Engineer: The target is a polymerase nucleotidyl transferase domain-containing protein from Actinomycetes: MHEVVESKRHEVELLCRELSVRRLDVFGSAVGDAFDAESSDLDVLVEFGEAAGVDYFDHYFSLKEGLERIFGRSVDVVTVSSIKNPYFKKDVMRTREALYAA

The starting nanobody, numbered sequentially along its chain, is: QLQLVESGGGLVQPGGSLRLSCEASGFTVSRNDMGWYRQAPGKQRELVAFIQRRGLILYADSVKGRFTISRDNAKNTVYLQMNSLRPEDTAIYYCAKFLRIKGRSGPDRYAYWGKGTPVTVSS

Predicted structure:
């Protein structure tokens, strides 16, 4: 995991607890040598909790906005169920590194 | 020369269904986050359905289970299937393309709106 991402772990943990996130991982360039600290987007894989009354619509945008504020860059938020390409899904699951787990 | 053209609105009785279409030109629907907003008279525009470029789909609680967003990449078109319509669904419905803004937060709530397609749910 790139130091730019690792250095923000605590801030990510606070945001995830506020938004009832069950798990948040980084994947893609952020876990490899291809990550450009100046320009790379950040890819995250999220699992939301099933807390009663949670509006995942608002939580999705709050999470995306919060992460973009924390990292100062565009953040692509995805879920396992939203990944339709099986080869991409396998690669994501193989390379993911946890930032937060409840 | 980006354009979004909504169609499929109309007058429908409560419990009825409509399918809205949003044909896009000047950009590729599948490479962008897309959504449907609605605005009732005297109210603020609200996002009701969202489809992320990578496939995540979300709905406002008020329409969950009744509305379905989808896209047809070959036709460069986004759809909103609206079932079990209620009088409170009466609004002008707008298709929107979200902008991607580096280094700053948020859904790209604004960039390109169609002119809207009106939906009236009335007996």
């Amino acid at each position: 995991m790139h130091e730019v991402v690792e250095s923000k772990r605590h801030e990510v943990e606070l945001l995830c607890r506020e938004l009832s996130v069950r798990r948040l991982d980084v994947f893609g360039s952020a876990v490899g040598d291809a990550f450009d600290a100046e320009s790379s987007d950040l890819d995250v894989l999220v699992e939301f909790g099933e807390a009663a009354g949670v509006d995942y619509f608002d939580h999705y945008f709050s999470l995306k906005e919060g992460l973009e504020r924390i990292f100062g860059r565009s953040v692509d938020v995805v879920t396992v169920s939203s990944i339709k390409n099986p080869y991409f899904k396998k690669d994501v699951m193989r390379t993911r590194e946890a930032l937060y787990a409840a | 020369q980006l354009q979004l053209v909504e169609s499929g609105g109309g007058l429908v009785q409560p419990g009825g269904s409509l399918r809205l279409s949003c044909e896009a030109s000047g950009f590729t629907v599948s490479r962008n986050d897309m959504g449907w907003y609605r605005q009732a008279p005297g109210k603020q525009r609200e996002l009701v359905a969202f489809i992320q470029r990578r496939g995540l789909i979300l709905y406002a609680d008020s329409v969950k289970g009744r509305f379905t967003i989808s896209r047809d990449n070959a036709k460069n078109t986004v759809y909103l299937q609206m079932n079990s319509l209620r009088p409170e669904d009466t609004a002008i419905y707008y298709c929107a393309k979200f902008l991607r803004i580096k280094g700053r937060s948020g859904p790209d709530r604004y960039a390109y709106w169609g002119k809207g397609t009106p939906v009236t749910v009335s007996s």

Analyst: All structures and outcomes here are computed predictions, untested by experiment.

Engineer: Is combining L56P, L58V, G106E and P107T harmful or helpful to the complex?

Analyst: Harmful, by prediction. In the parent's CDR2, L56 rests against target Y60 and S82, and L58 against target F57 and Y60. In CDR3, G106 grazes target E68 and P107 meets target E65. The variant has no reliable pose. Proline may distort CDR2, but no single replacement can be blamed.

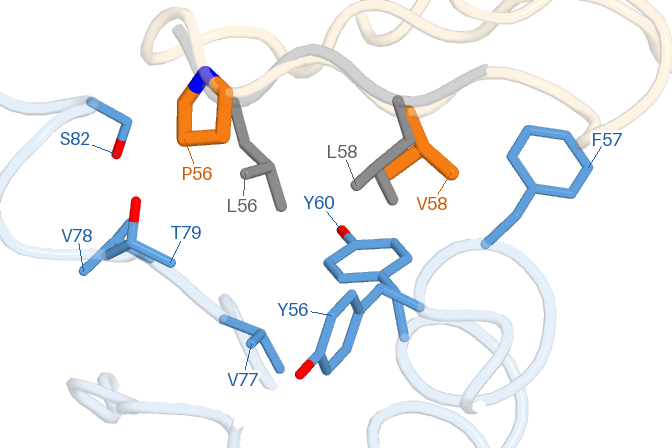
L56P and L58V are overlaid on the parent's pose near target F57, Y60 and S82, with old side chains gray, new ones orange and target residues blue. The close-ups each come from a single predicted structure, whose polar contacts are dashed; the text goes by what most predictions agree on, which may be fewer bonds.

Engineer: What is the expected binding outcome of Y59N, I101V, G103A and S105Y?

Analyst: Probably unchanged binding, so the parent stays. Where I101 only brushes target S74, V101 makes a backbone hydrogen bond to it and nestles against target E68 and R73. Binder positions 103 and 105 lose faint contacts, while 59 still skims target F57. Salt bridges also appear elsewhere, so the contacts don't explain the lack of gain.

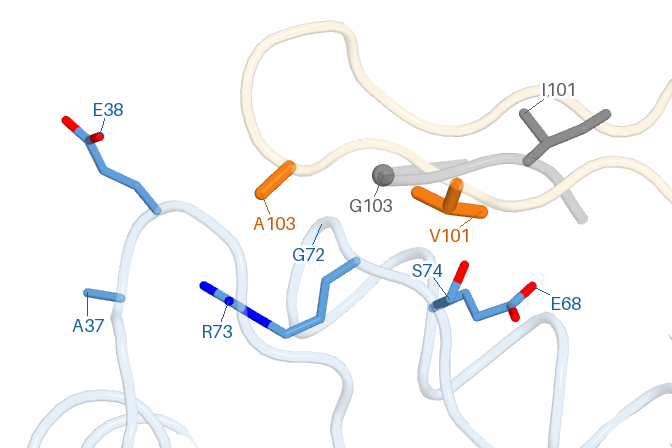
I101V and G103A are shown near target E68, G72, R73 and S74.

Engineer: Can you tell me how binding shifts, if at all, with L56V and L58V?

Analyst: Predicted binding shifts upward, and this becomes the parent. Both valines keep the leucines' partners, with V56 adding target V78 and V58 adding target F61. Binder Q52 loses its hydrogen bond to target Y60, but binder D33 and R53 gain salt bridges to target K64 and D41, respectively. Shorter hydrophobic side chains may let CDR2 settle more snugly against this aromatic patch.

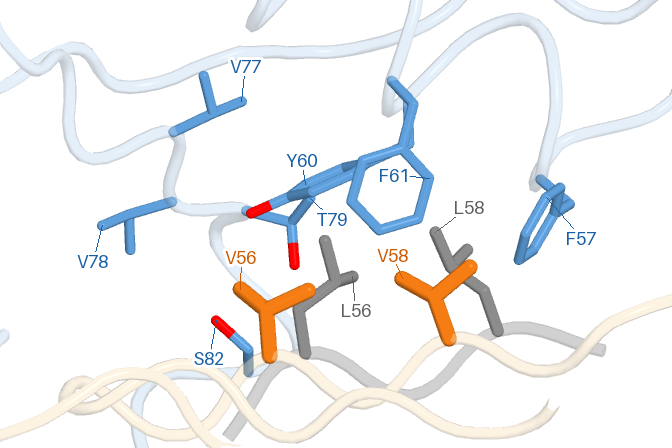
L56V and L58V are shown with target F57, Y60, F61 and V78.

Engineer: Is complex formation favoured or disfavoured by D33E, L99H, S105R and R109H?

Analyst: Strongly disfavoured in the prediction, with no dependable pose. In the parent, D33 pairs with target K64 and R109 with target E65, while L99 and S105 have no stable partners. A longer acid and a mostly neutral histidine could upset those salt bridges, though the effects aren't separable.

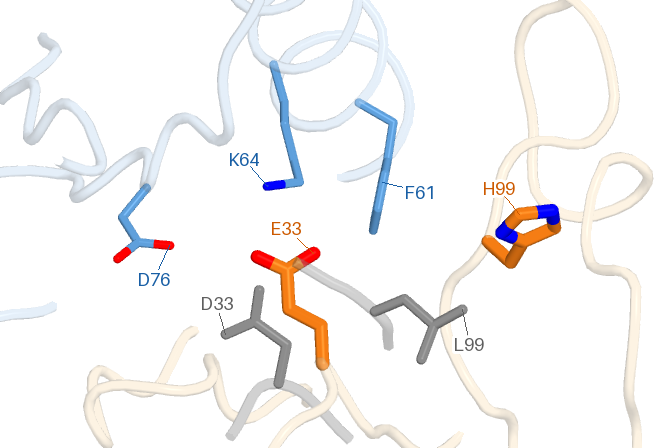
D33E and L99H are shown near target F61, K64 and D76.

Engineer: Do Q52D, R100V, K102W and R109K together harm or help the complex?

Analyst: They are predicted to harm it greatly, leaving its arrangement uncertain. The parent's Q52 hydrogen-bonds to the backbone of target V77, its R100 pairs with target D41 and D76, and its R109 with target E65. Binder K102 has no lasting contact. Removing positive charge and adding an acid plausibly suits this acidic surface poorly.

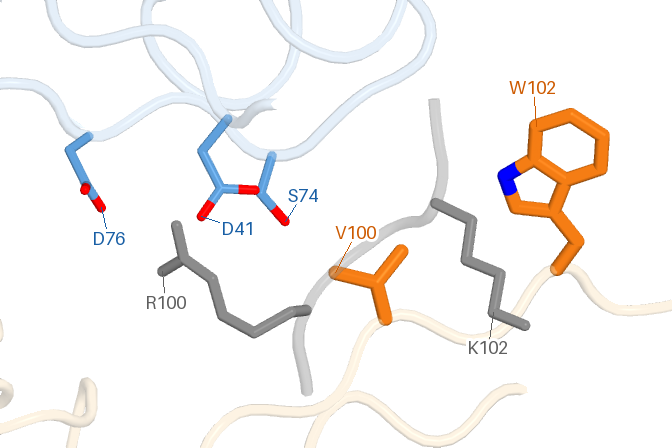
R100V and K102W are overlaid on the parent's pose beside target D41, S74 and D76.

Engineer: What should I expect from Q52L alone?

Analyst: Probably much diminished binding, and no clear pose emerges. Leucine is about glutamine's size, but its side chain cannot hydrogen-bond to the backbone of target V77. That suggests this CDR2 position needs a polar group.

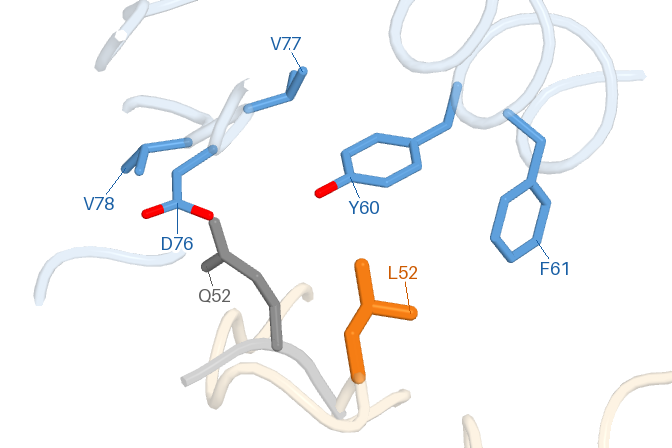
Q52L is shown with target Y60, D76 and V77.

Engineer: How does binding shift, if at all, with R53Y and R54Y?

Analyst: It is modelled to shift sharply downward, without a settled pose. In the parent, R53 forms salt bridges with target D41 and D76, and R54 with target D43 and D76. Neutralising both arginines may leave too little charge to complement this acidic cluster.

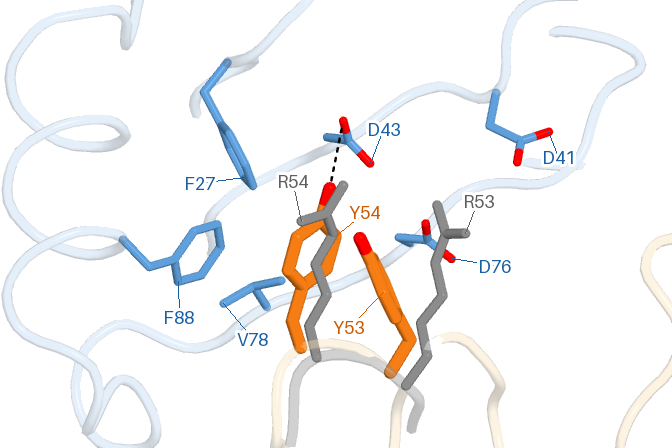
R53Y and R54Y are shown near target D41, D43, D76 and F88.

Engineer: Is complex formation favoured or disfavoured by R54Y on its own?

Analyst: Favoured, by prediction, and it is carried forward. Y54 gives up the salt bridges but lies against target D43 and D76 and retains target V78 and F88. An aromatic ring seems to suit this partly hydrophobic site. The comparison points to R53Y as the damaging replacement in the previous pair, at least alongside Y54.

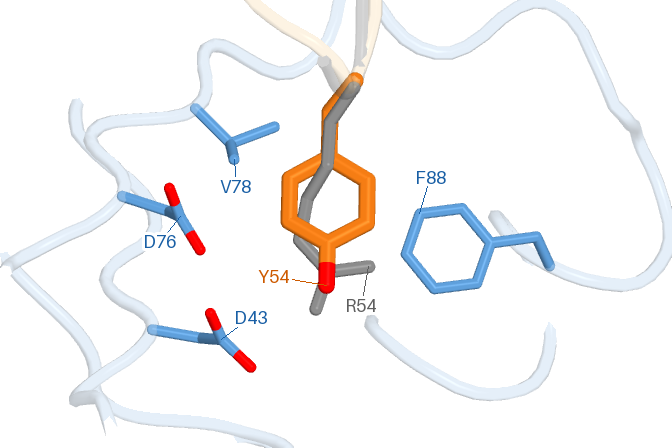
R54Y is shown with target D43, D76, V78 and F88.

Engineer: Is V56L with R109F harmful or helpful?

Analyst: Very harmful, as modelled, and the binder cannot be placed reliably. The parent's V56 fits against target Y60, V78 and S82, while its R109 touches target F61 and pairs with target E65. Leucine may crowd CDR2, and phenylalanine cannot form a salt bridge. Either could contribute.

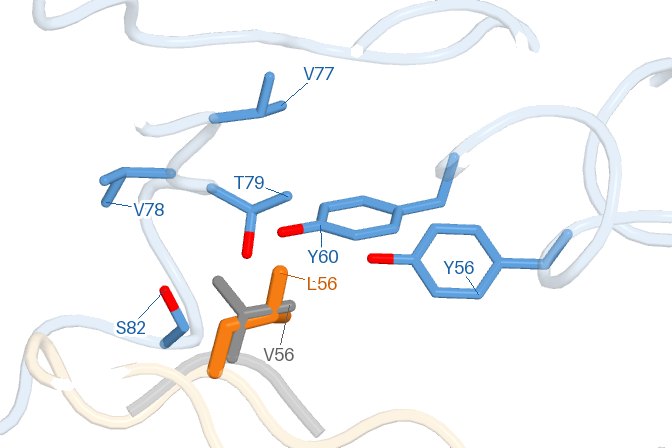
V56L is shown near target Y60, V78 and S82.

Engineer: What is the expected outcome of R53A, Y54N, V56W and V58W?

Analyst: Probably far weaker binding, with no trustworthy pose. The variant removes R53's charge beside target D41 and D76, and Y54's ring beside target V78 and F88. It also puts tryptophans where compact valines flank target Y60, which likely overfills that space.

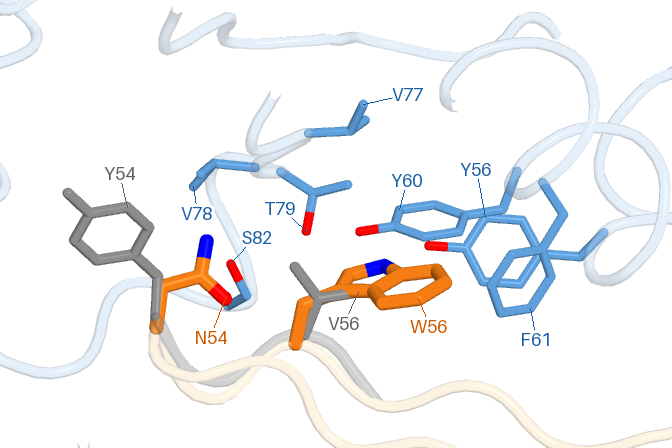
Y54N and V56W are overlaid on the parent's pose near target Y60, V78 and S82.

Engineer: Can you tell me how binding shifts with Q52W and Y54S?

Analyst: Steeply downward in the prediction, and the new contacts are uncertain. Tryptophan may be too bulky where Q52 reaches the backbone of target V77. Serine could hardly cover target D43, D76, V78 and F88 as Y54 does.

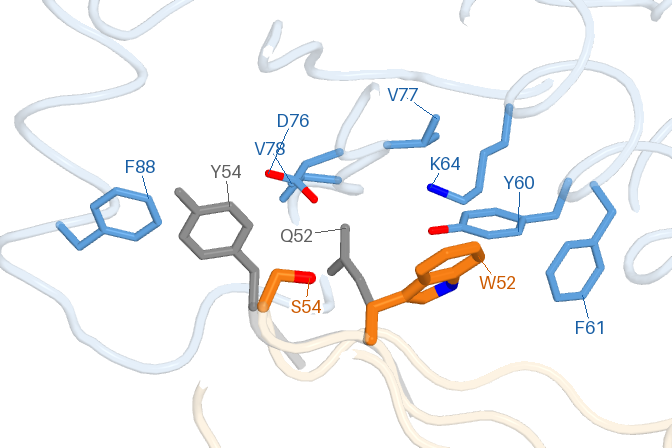
Q52W and Y54S are overlaid on the parent's pose near target Y60, V77, V78 and F88.

Engineer: Do Y54L and R109N favour or disfavour complex formation?

Analyst: They are predicted to disfavour it. L54 keeps target D76 and V78 but loses target D43 and F88, suggesting that leucine spans less of the site than a ring. N109 also lets go of target F61 and E65, so the cost can't be assigned to either alone.

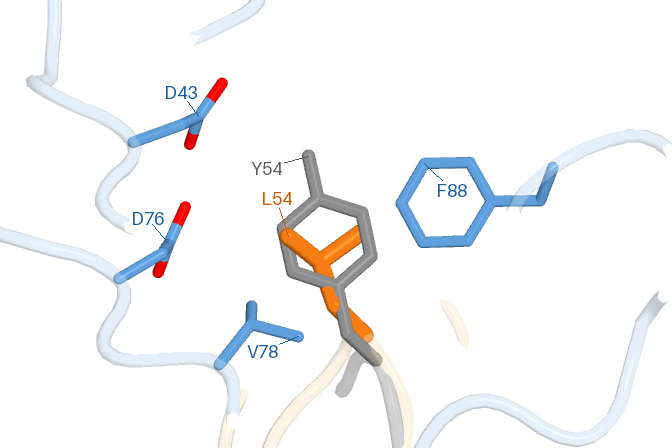
Y54L is shown with target D43, D76, V78 and F88.

Engineer: Is G55Q harmful or helpful?

Analyst: Severely harmful, by prediction. Both residues merely graze target S82, so the contacts don't explain it. Glycine may allow a backbone shape in CDR2 that glutamine adopts poorly.

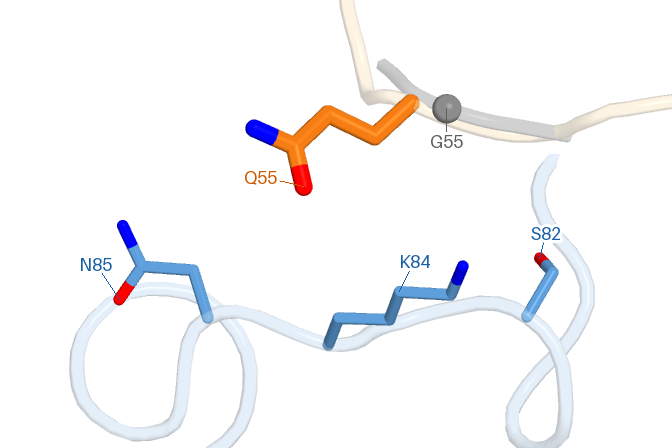
G55Q is shown near target S82, K84 and N85.

Engineer: What binding outcome is expected from R100K, I101V, G103Q and D108P?

Analyst: Probably improved binding, and all these CDR3 replacements enter the parent. K100 keeps the salt bridge to target D41 but loses target D76 and S74. V101 preserves isoleucine's contacts with target E68, R73 and S74, while Q103 loses a light touch on target G72 and R73. P108 newly meets target E65 and may stiffen the loop, but no replacement can take sole credit.

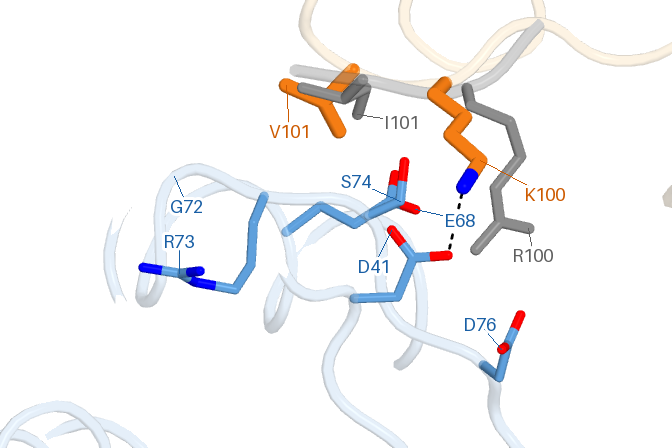
R100K and I101V are shown with target D41, E68, R73, S74 and D76.

Engineer: Does binding shift with Y59P and V101S?

Analyst: Computed binding shifts downward. P59 skims target F57, as tyrosine does. S101 adds hydrogen bonds to target S74 but loses valine's packing against target E68, R73 and S74. The binder also moves, gaining some contacts while its V56 leaves target Y60 and V78. Lost nonpolar bulk or strain from proline could be responsible.

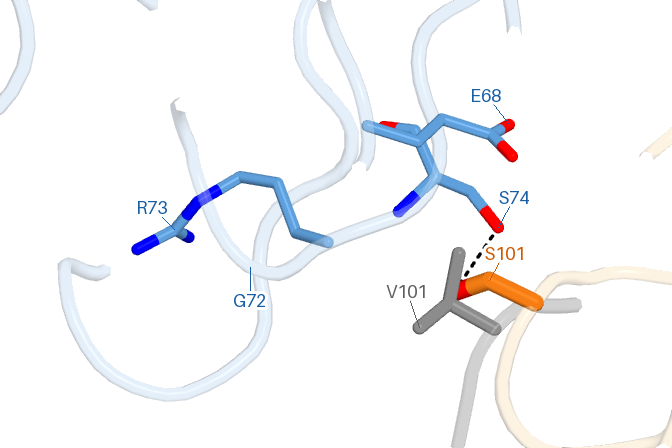
V101S is shown near target E68, R73 and S74.

Engineer: Is complex formation favoured or disfavoured by R109G?

Analyst: Neither; predicted formation is about the same, and the parent keeps R109. Glycine drops the contact with target F61 and the salt bridge to target E65, which binder P108 also leaves. That bridge therefore looks dispensable here, hinting that earlier losses involving binder position 109 owe more to the accompanying replacements.

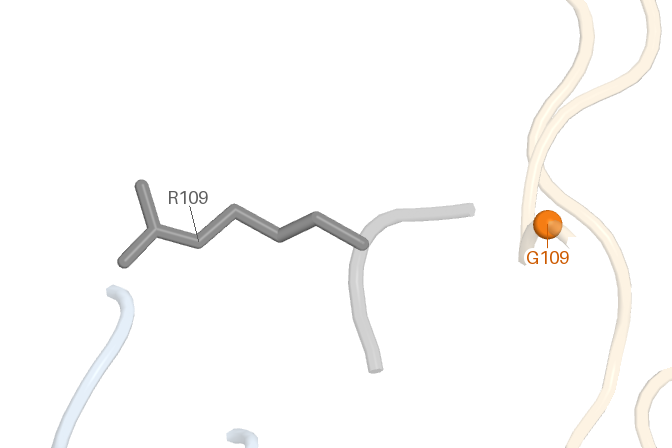
R109G is shown with the parent overlaid on the variant's pose and no target residue near enough to draw.

Engineer: Does S105D harm or help?

Analyst: Neither; it is modelled as roughly neutral and isn't kept. Neither serine nor aspartate holds a target contact at this CDR3 position, so the added charge probably sits too far away to matter.

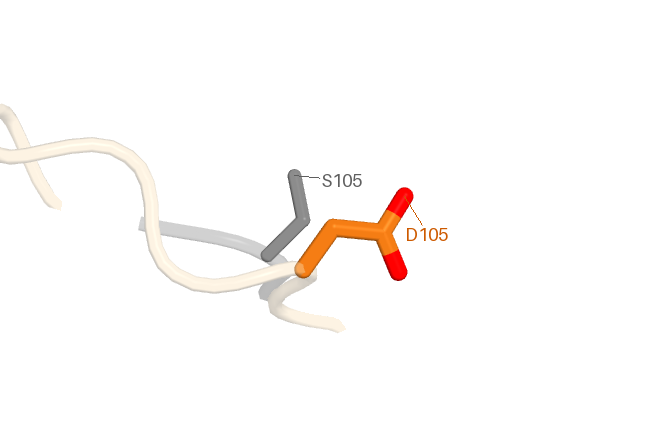
S105D is shown with no target residue close enough to draw.

Engineer: What is the expected outcome of Q52N, I57T, F98W and Q103G?

Analyst: Probably improved binding, making this the parent. N52 keeps the hydrogen bond to the backbone of target V77 and adds one to target Y60. W98 reaches target F61 and K64, where phenylalanine has no firm contact. The restored G103 bonds backbone to backbone with target G72, unlike glutamine, and T57 loses only a faint touch on target Y56. The shorter amide, larger ring and flexible glycine may all contribute.

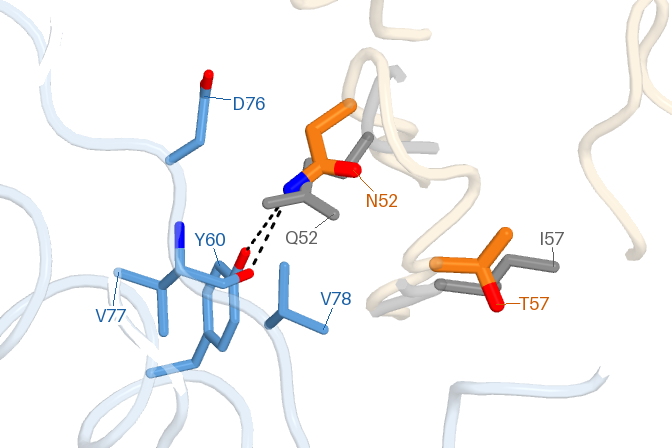
Q52N and I57T are shown near target Y60, D76, V77 and V78.

Engineer: How does binding shift, if at all, with R53A, V58D, K100R and V101Y?

Analyst: Far downward, by prediction, with no credible pose. Alanine trims away R53's reach to target D76, and aspartate puts a charge where V58 sits among target Y56, F57, Y60 and F61, which is probably costly. Tyrosine may crowd V101's site by target S74. K100R keeps the charge facing target D41 and restores a previously tolerated residue, so it is the least likely culprit.

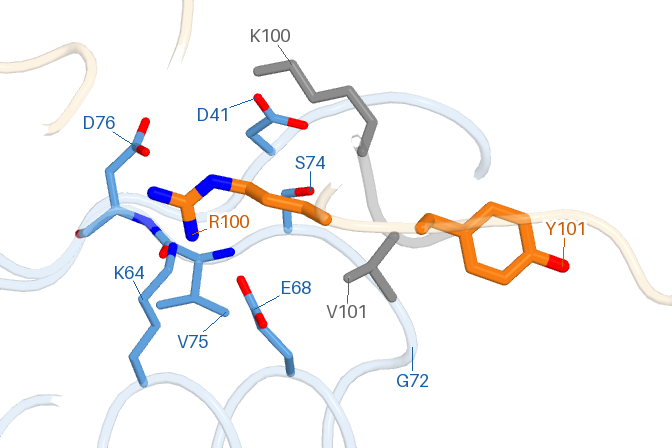
K100R and V101Y are overlaid on the parent's pose near target D41, E68, S74 and D76.

Engineer: Which design is best overall?

Analyst: The current parent, predicted to bind far better than the start. It carries Q52N, R54Y, L56V, I57T, L58V, F98W, R100K, I101V and D108P: QLQLVESGGGLVQPGGSLRLSCEASGFTVSRNDMGWYRQAPGKQRELVAFINRYGVTVYADSVKGRFTISRDNAKNTVYLQMNSLRPEDTAIYYCAKWLKVKGRSGPPRYAYWGKGTPVTVSS

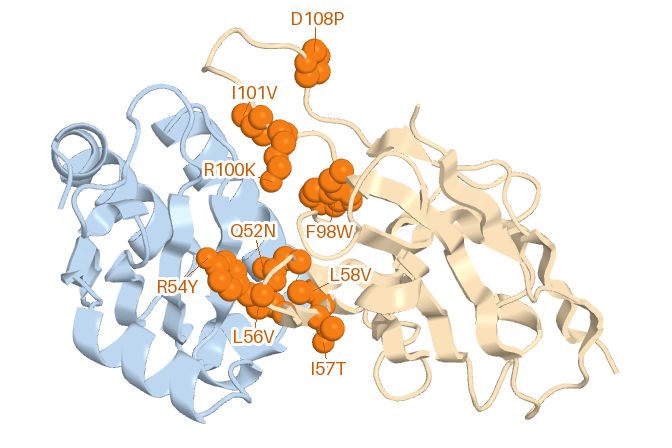
The final complex is shown with the target pale blue, the binder pale orange and side chains that differ from the start as orange spheres.

Engineer: What does this target want from a binder?

Analyst: The predictions favour close hydrophobic packing over target F57, Y60 and F61, supplied by binder L47, F50, W98 and compact valines at 56 and 58. In CDR2, they also favour an amide at 52 for the backbone of target V77, arginine at 53 beside target D76, tyrosine at 54 against target V78 and F88, and glycine at 55. In CDR3, the preferred design has a positive charge at 100 for target D41, a branched nonpolar residue at 101, and backbone hydrogen bonds to target G72 and S74. Binder positions 105 and 109 appear more forgiving.

The clearest things to avoid, by prediction, are leucine at binder position 52, glutamine at 55 and tyrosines at both 53 and 54. Combined replacements also argue, less directly, against bulk at 56 and 58, charge at 58, proline at 56 or 59, and smaller side chains at 54.